# Designing an antibody Fv against RBM12

Our target is human RNA-binding protein 12 (RBM12): FCVYLKGLPFEAENKHVIDFFKKLDIVEDSIYIAYGPNGKATGEGFVEFRNEADYKAALCRHKQYMGNRFIQVHPITK

Our starting Fv, numbered sequentially along each chain, is: VH: QVQLVQSGAEVKKPGASVKVSCKASGYTFTDYYMNWVRQAPRQGLEWMGMINPSGGDTRLNQKFKDRVTMTRDTSTSTVYMELSSLRSEDTAVYYCARSYWDTGEYYFDYWGQGTLVTVSS VL: DIVMTQTPLSLSVTPGQPASISCRSSQSLLYSDGETYFYWYLHKPGQPPQLLIYEVSNRFSGVPDRFSGSGSGTDFTLKISRVEAEDVGVYYCMQSIELPYTFGGGTKVEIK

In silico complex, binder last:
């Protein structure tokens, strides 16, 4: 039960992803944020959820705000 | 059929507070952000912040964040904006305006009629 | 904060003639979903502001086709092909890609 994240702020860290999905049962060790050579997030990431209910709730947070920007939450086809 | 009806005009002294209401009808109240935008005399429009009426979470323009409080009452479909420590430069017309939070349509499709707040000594 | 700069500050237009309003943003309004979060509003005397154009070029419901929006990235234009008396008011551009939402300083359109 994984989601793909787009539009992450440059300063995004695992703690921001955890807070964005607060009250959902995330697999914290699964959080991936892509970083560029300058140490800034490239705007992409993914995270896994432990159950289908929380995964569906995570998809409903699509276009909600992390900091000053809304981010995208997409299902992963695999 | 969407309506946003605001409370009436207010006259306040410097240092006081004002609380403006915005009652929504004709749509599912919890599906939309409610925004507050003001316009001072001979000035442009200024976004003050918004509230998600589903959970009551707010996002405030940092310019106002220590003076503005936004709340809602889902039983009456009403949003409130309270501005404290009023100054003469807070004299403005205050508008509520809705935007859709679920699909990322971050524009203001319906506006309240406006509430004039005058701050004078 | 994203700065929105409108030009001109005012227009005085003969009825039936075209008008053009420019807005420039301090950074790109193109988001990673391929959409551009840029809008035009009209504030007529005695009325609340009303949405004219959403996402650069889409006319909102009930907006006459004499209004058109164009642009990309940081440069945007609103055109009125034939100005009518009912078009009098102050036109504002707005961005919503980033908080706080910000408006341009406005362009007053009046009939001469």
């Amino acid at each position: 039960f994984c989601v793909y994240l787009k539009g992450l702020p440059f300063e995004a860290e695992n703690k921001h992803v955890i807070d964005f999905f607060k009250k959902l049962d995330i697999v914290e060790d699964s959080i991936y944020i892509a970083y560029g050579p300058n140490g800034k997030a490239t705007g992409e990431g993914f995270v896994e959820f432990r159950n289908e209910a929380d995964y569906k709730a995570a998809l409903c947070r699509h276009k909600q705000y992390m900091g000053n920007r809304f981010i995208q939450v997409h299902p992963i086809t695999k | 059929q969407v309506q946003l009806v605001q409370s009436g005009a207010e006259v306040k002294k410097p240092g006081a507070s004002v609380k403006v209401s915005c009652k929504a009808s004709g749509y599912t109240f919890t599906d939309y952000y409610m925004n507050w935008v003001r316009q001072a005399p001979r000035q442009g429009l200024e976004w003050m912040g918004m509230i998600n009426p589903s959970g009551g979470d707010t996002r405030l323009n940092q310019k106002f964040k220590d003076r503005v409080t936004m709340t809602r009452d889902t039983s009456t479909s009403t949003v409130y904006m309270e501005l404290s420590s009023l100054r003469s430069e807070d004299t403005a017309v205050y508008y509520c305006a809705r935007s859709y939070w679920d699909t990322g349509e971050y524009y203001f499709d319906y506006w309240g009629q406006g509430t004039l707040v005058t701050v004078s000594s | 904060d994203i700065v929105m700069t409108q030009t001109p500050l005012s227009l005085s237009v003969t009825p039936g003639q075209p008008a053009s309003i420019s807005c420039r943003s301090s950074q790109s309004l193109l988001y990673s979903d391929g959409e551009t979060y840029f809008y035009w509003y009209l504030h007529k005397p005695g009325q609340p502001p009303q949405l004219l154009i959403y996402e650069v070029s889409n006319r909102f419901s009930g907006v006459p086709d004499r209004f058109s929006g164009s642009g990309s990235g940081t440069d945007f234009t609103l055109k009125i092909s034939r100005v009518e008396a009912e078009d009098v008011g102050v036109y504002y551009c707005m961005q919503s890609i980033e908080l706080p939402y910000t408006f341009g300083g406005g362009t007053k359109v009046e009939i001469k």

Every structure and every effect on binding described here comes from computation, not experiment.

## Heavy D31S/R59Y/G104D

Let's begin with three heavy-chain substitutions. Heavy R59 hydrogen-bonds to the backbone of target Y65 and G67, heavy G104 grazes target K63, and heavy D31 makes no lasting contact.

Carrying D31S/R59Y/G104D, the binder is predicted to bind less well than the running best, our starting design. The mutant has no reliable pose. Losing the arginine's hydrogen bonds is a plausible cause, but we cannot separate the three changes.

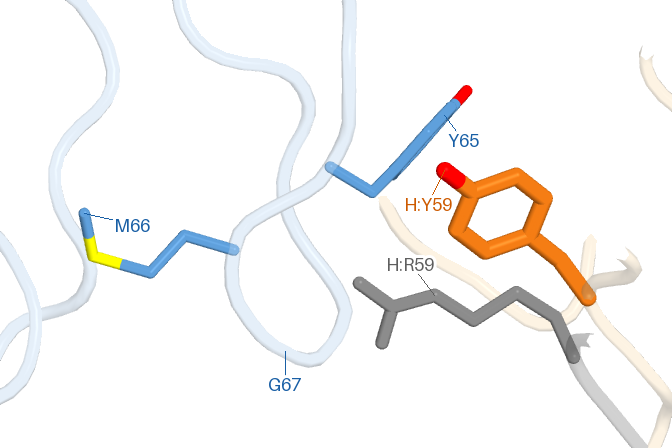
Heavy R59Y beside target Y65, M66 and G67, with the old side chain gray, the new one orange and the target blue. Throughout, dashed lines are the polar contacts of just the one model drawn; the description keeps to bonds found in a majority of the models.

## Heavy S99H

Heavy S99, in CDR-H3, has no consistent partner on the target. Once S99H is made, the binder is expected to grip far more loosely than the running best. Its placement becomes uncertain, perhaps because a ring cannot fit where serine sits without disturbing the loop.

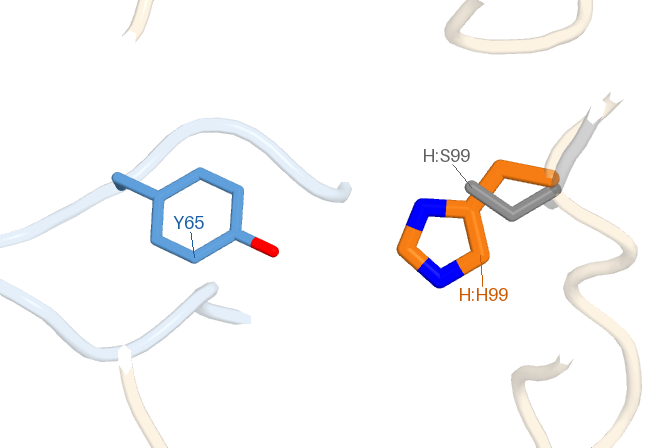
Heavy S99H near target Y65, with the old binder overlaid on the new pose.

## Light Y31I

Now take light Y31, in CDR-L1. It rests against target G7, F70 and Q72 and hydrogen-bonds to the F70 backbone.

For Y31I, the computed verdict is strongly destabilizing for binding, and no dependable pose emerges. Isoleucine has neither the flat ring nor the hydroxyl, so it likely sacrifices both packing and hydrogen bonding.

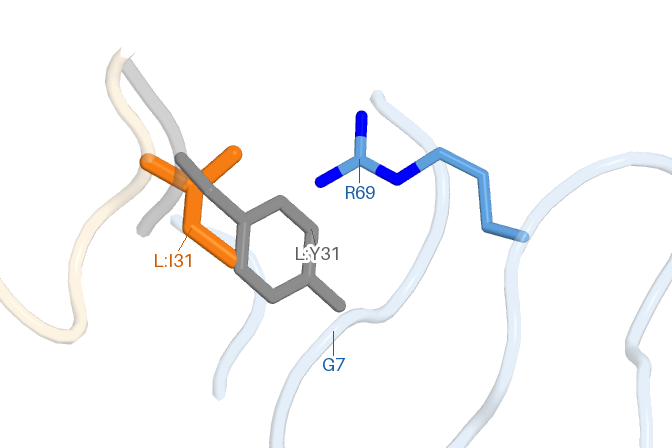
Light Y31I near target G7 and R69, with the old binder overlaid on the new pose.

## Heavy M50F

Heavy M50, in CDR-H2, lies against target Y65. The M50F mutant comes out about level in predicted affinity, so we keep methionine. Phenylalanine meets the same tyrosine, and heavy Y106 adds packing against target K63. Either hydrophobic side chain seems to serve.

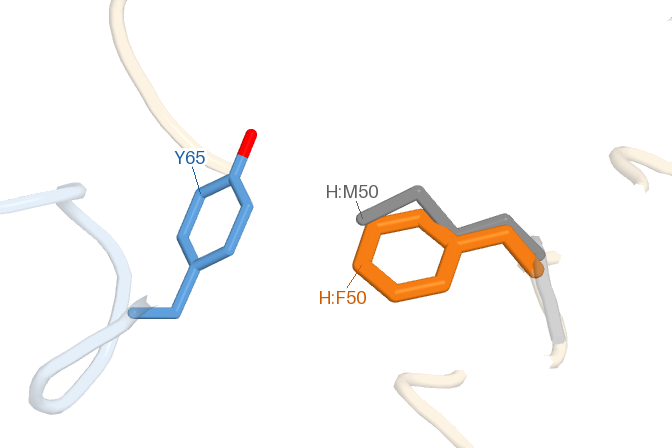
Heavy M50F beside target Y65.

## Heavy N52D

In the same loop, heavy N52 makes no persistent target contact. In the N52D mutant, the modelled bond with the target is probably weaker than in the running best. We get no trustworthy pose, and the contacts offer no explanation.

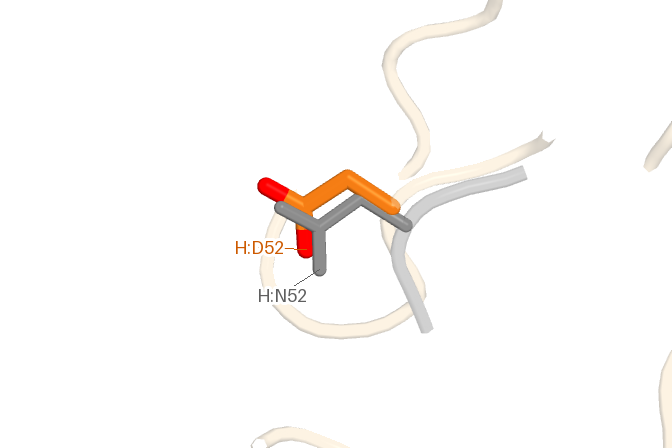
Heavy N52D, with no target residue close enough to draw.

## Light E55Y

Light E55, in CDR-L2, also lacks a steady partner on the target. We can flag E55Y as far tighter in prediction, and this mutant becomes the running best.

Notice that the tyrosine has no steady target contact either, so direct contacts cannot explain the gain. Removing a charge or adding a ring may help organize the neighboring loops.

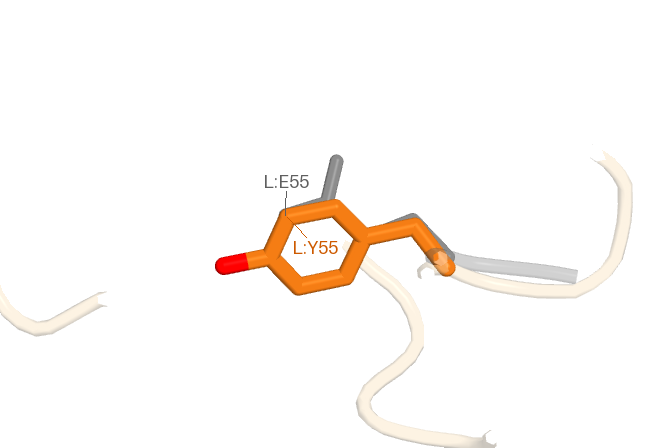
Light E55Y, with no target residue close enough to draw.

## Heavy D102S and light Y55E

Here we replace heavy D102, which brushes target Q64 from CDR-H3, and return the noncontacting light Y55 to glutamate. Carrying both substitutions, the binder is impaired in predicted binding relative to the running best.

Neither new residue holds a target contact. Undoing the tyrosine is the likely cause, although the serine may contribute.

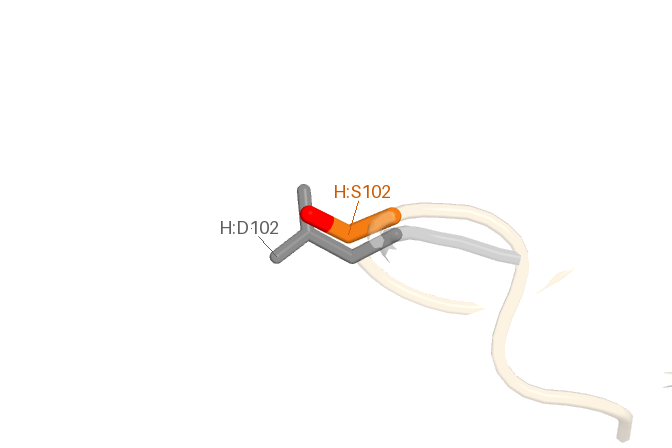
Heavy D102S, with no target residue close enough to draw.

## Heavy Y33W and light Y55E

Heavy Y33, in CDR-H1, only skims target Q64 and Y65, while light Y55 stays out of contact. Once heavy Y33W and light Y55E are made, the binder is expected to hold on far more loosely than the running best.

We cannot place this mutant with confidence. Tryptophan may crowd the interface, but its effect is entangled with the reversion.

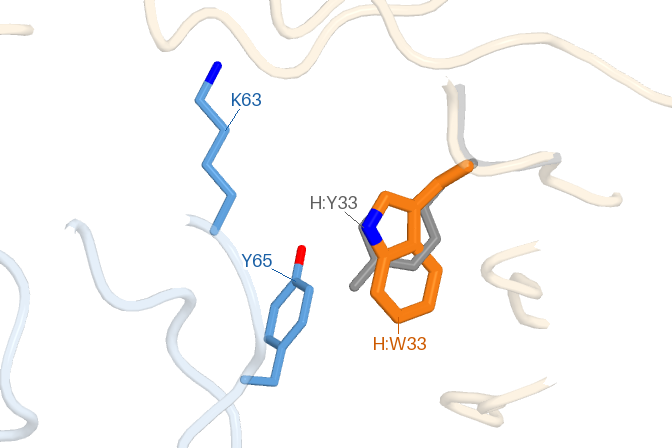
Heavy Y33W near target K63 and Y65, with the old binder overlaid on the new pose.

## Heavy D57E and light Y55L/F60A

Heavy D57 sits in CDR-H2, light Y55 and F60 in CDR-L2, and none steadily touches the target. For these substitutions together, the computed verdict is destabilizing for binding.

Heavy E57 forms a salt bridge with target K22, and heavy E105 meets target Y65. Meanwhile, heavy W101 loses its packing against target Q64, and heavy Y106 gives up target Y65 and the K63 backbone for other contacts with K63. That CDR-H3 rearrangement may outweigh the new salt bridge, though we cannot blame any one substitution.

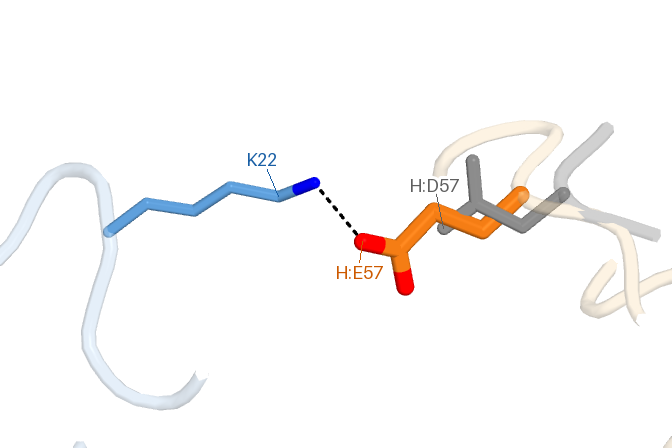
Heavy D57E beside target K22.

## Heavy G55E/W101Y

Heavy G55, in CDR-H2, has no regular target contact. Heavy W101 presses against target Q64 and hydrogen-bonds to it through its own backbone. With G55E/W101Y, predicted affinity is roughly at parity, and the running best stands.

Heavy Y101 keeps the backbone bond but loses the packing, and heavy E55 finds no partner. Heavy Y33 gains a hydrogen bond to target Q64, while heavy R59 stops packing against target Y65. These shifts may cancel out.

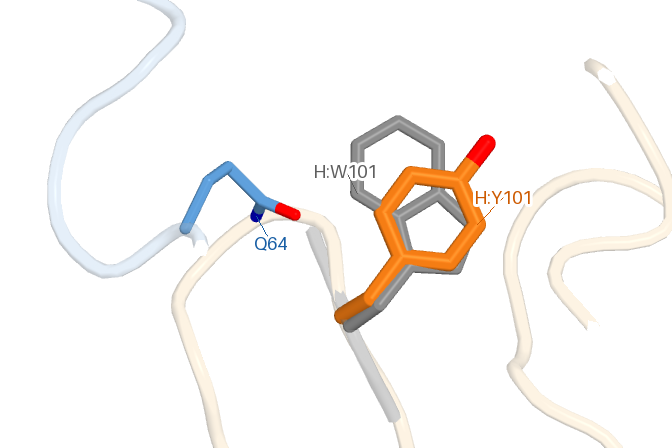
Heavy W101Y beside target Q64.

## Heavy D102P

We return to heavy D102 and its glancing contact with target Q64. In the D102P mutant, the modelled bond with the target is stronger than in the running best, so we carry proline forward.

It only grazes target H62 and Q64, and light E98 loses its packing against target R69. Since the contacts hardly explain a gain, we might infer that proline stiffens CDR-H3 in a useful shape.

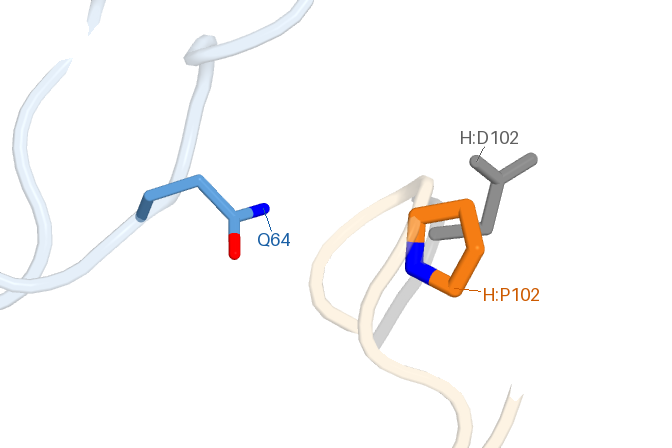
Heavy D102P beside target Q64.

## Heavy G55E and light Q27E/S32T

Neither heavy G55 nor light Q27 engages the target. Light S32, in CDR-L1, hydrogen-bonds to target Q72 and, through its backbone, to target K6. We flag this mutant as tighter in prediction, and all three substitutions join the running best.

Light T32 keeps both bonds and adds packing against target K6, plausibly through its extra methyl group. Heavy E55 brushes target K23, light E27 remains unpartnered, and light E98 again packs against target R69. Added negative charge may also suit this basic surface, but no substitution can take the credit alone.

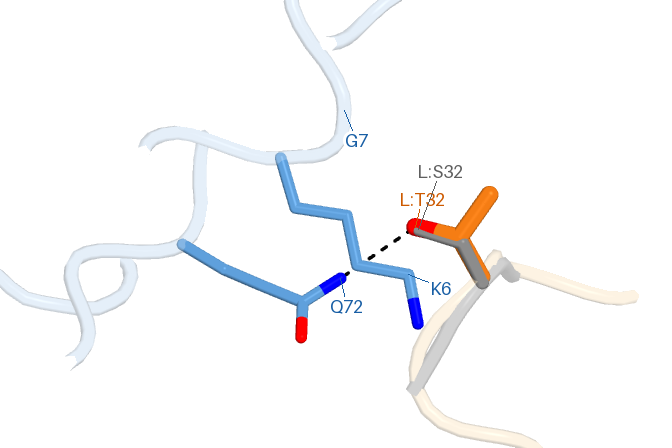
Light S32T beside target K6, G7 and Q72.

## Light Y37V

Light Y37, in CDR-L1, hydrogen-bonds to target K63 and lies against both K63 and F70. Carrying Y37V, the binder is predicted to bind less well than the running best.

Valine scarcely reaches target F70, and heavy G104 loses its backbone bond to target K63. Light Y31 and Y101 gain packing against target K63 and Y65, respectively, but apparently cannot make up for tyrosine's reach and hydroxyl.

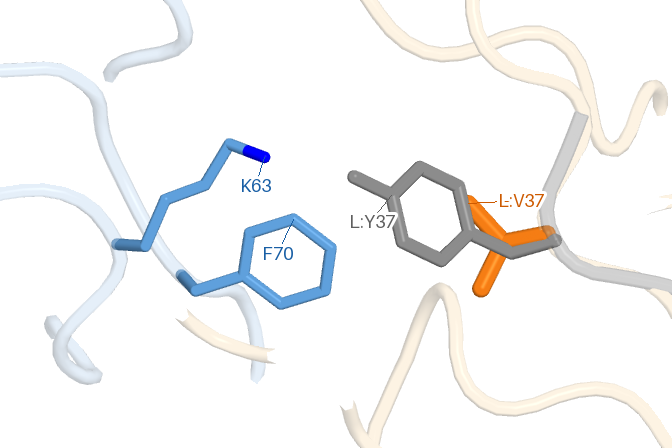
Light Y37V beside target K63 and F70.

## Light T32H

Recall that light T32 hydrogen-bonds to target K6 and Q72 and packs against K6. Once T32H is made, the binder is expected to grip more loosely than the running best. Histidine makes only faint contact with target K6, G7 and Q72, suggesting that its ring cannot reproduce the bonding geometry of serine or threonine.

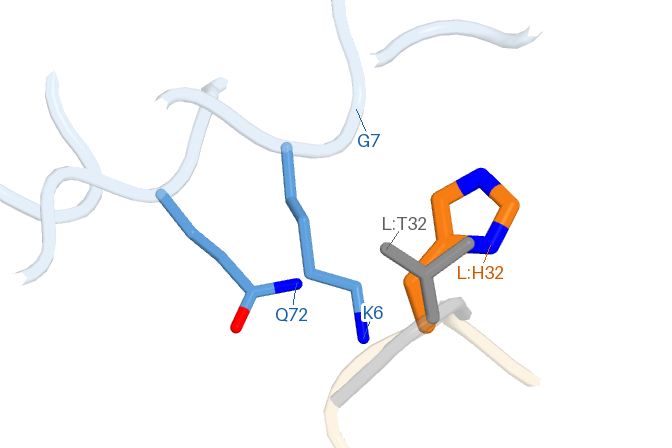
Light T32H beside target K6, G7 and Q72.

## Heavy G55E/D102P and light Q27E/S32T/E55Y

These five substitutions give our best design overall, predicted to bind far better than the start, with a confidently modelled interface: VH: QVQLVQSGAEVKKPGASVKVSCKASGYTFTDYYMNWVRQAPRQGLEWMGMINPSEGDTRLNQKFKDRVTMTRDTSTSTVYMELSSLRSEDTAVYYCARSYWPTGEYYFDYWGQGTLVTVSS VL: DIVMTQTPLSLSVTPGQPASISCRSSESLLYTDGETYFYWYLHKPGQPPQLLIYYVSNRFSGVPDRFSGSGSGTDFTLKISRVEAEDVGVYYCMQSIELPYTFGGGTKVEIK

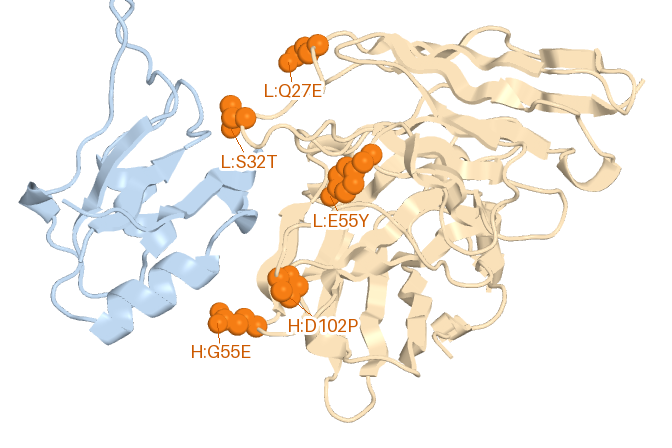
The whole final complex, with the target pale blue, the binder pale orange and side chains that differ from the start as orange spheres.

So what does RBM12 want? The predictions favor aromatic and hydrogen-bonding side chains along its strands from K63 to Q72. Light Y31, light Y37 and heavy Y106 surround target F70. Heavy M50, heavy R59, light L99 and light Y101 engage target Y65, with phenylalanine tolerated at heavy 50, and heavy W101 covers target Q64. Acidic light D33 and E98 pair with target K63 and R69, respectively.

The predictions also favor a small hydroxyl side chain at light 32, proline at heavy 102 and tyrosine at light 55, although the last two make little or no direct contact. They disfavor aliphatic replacements for light Y31 and Y37, histidine at heavy 99 or light 32, and combinations that gain a peripheral salt bridge while disturbing CDR-H3.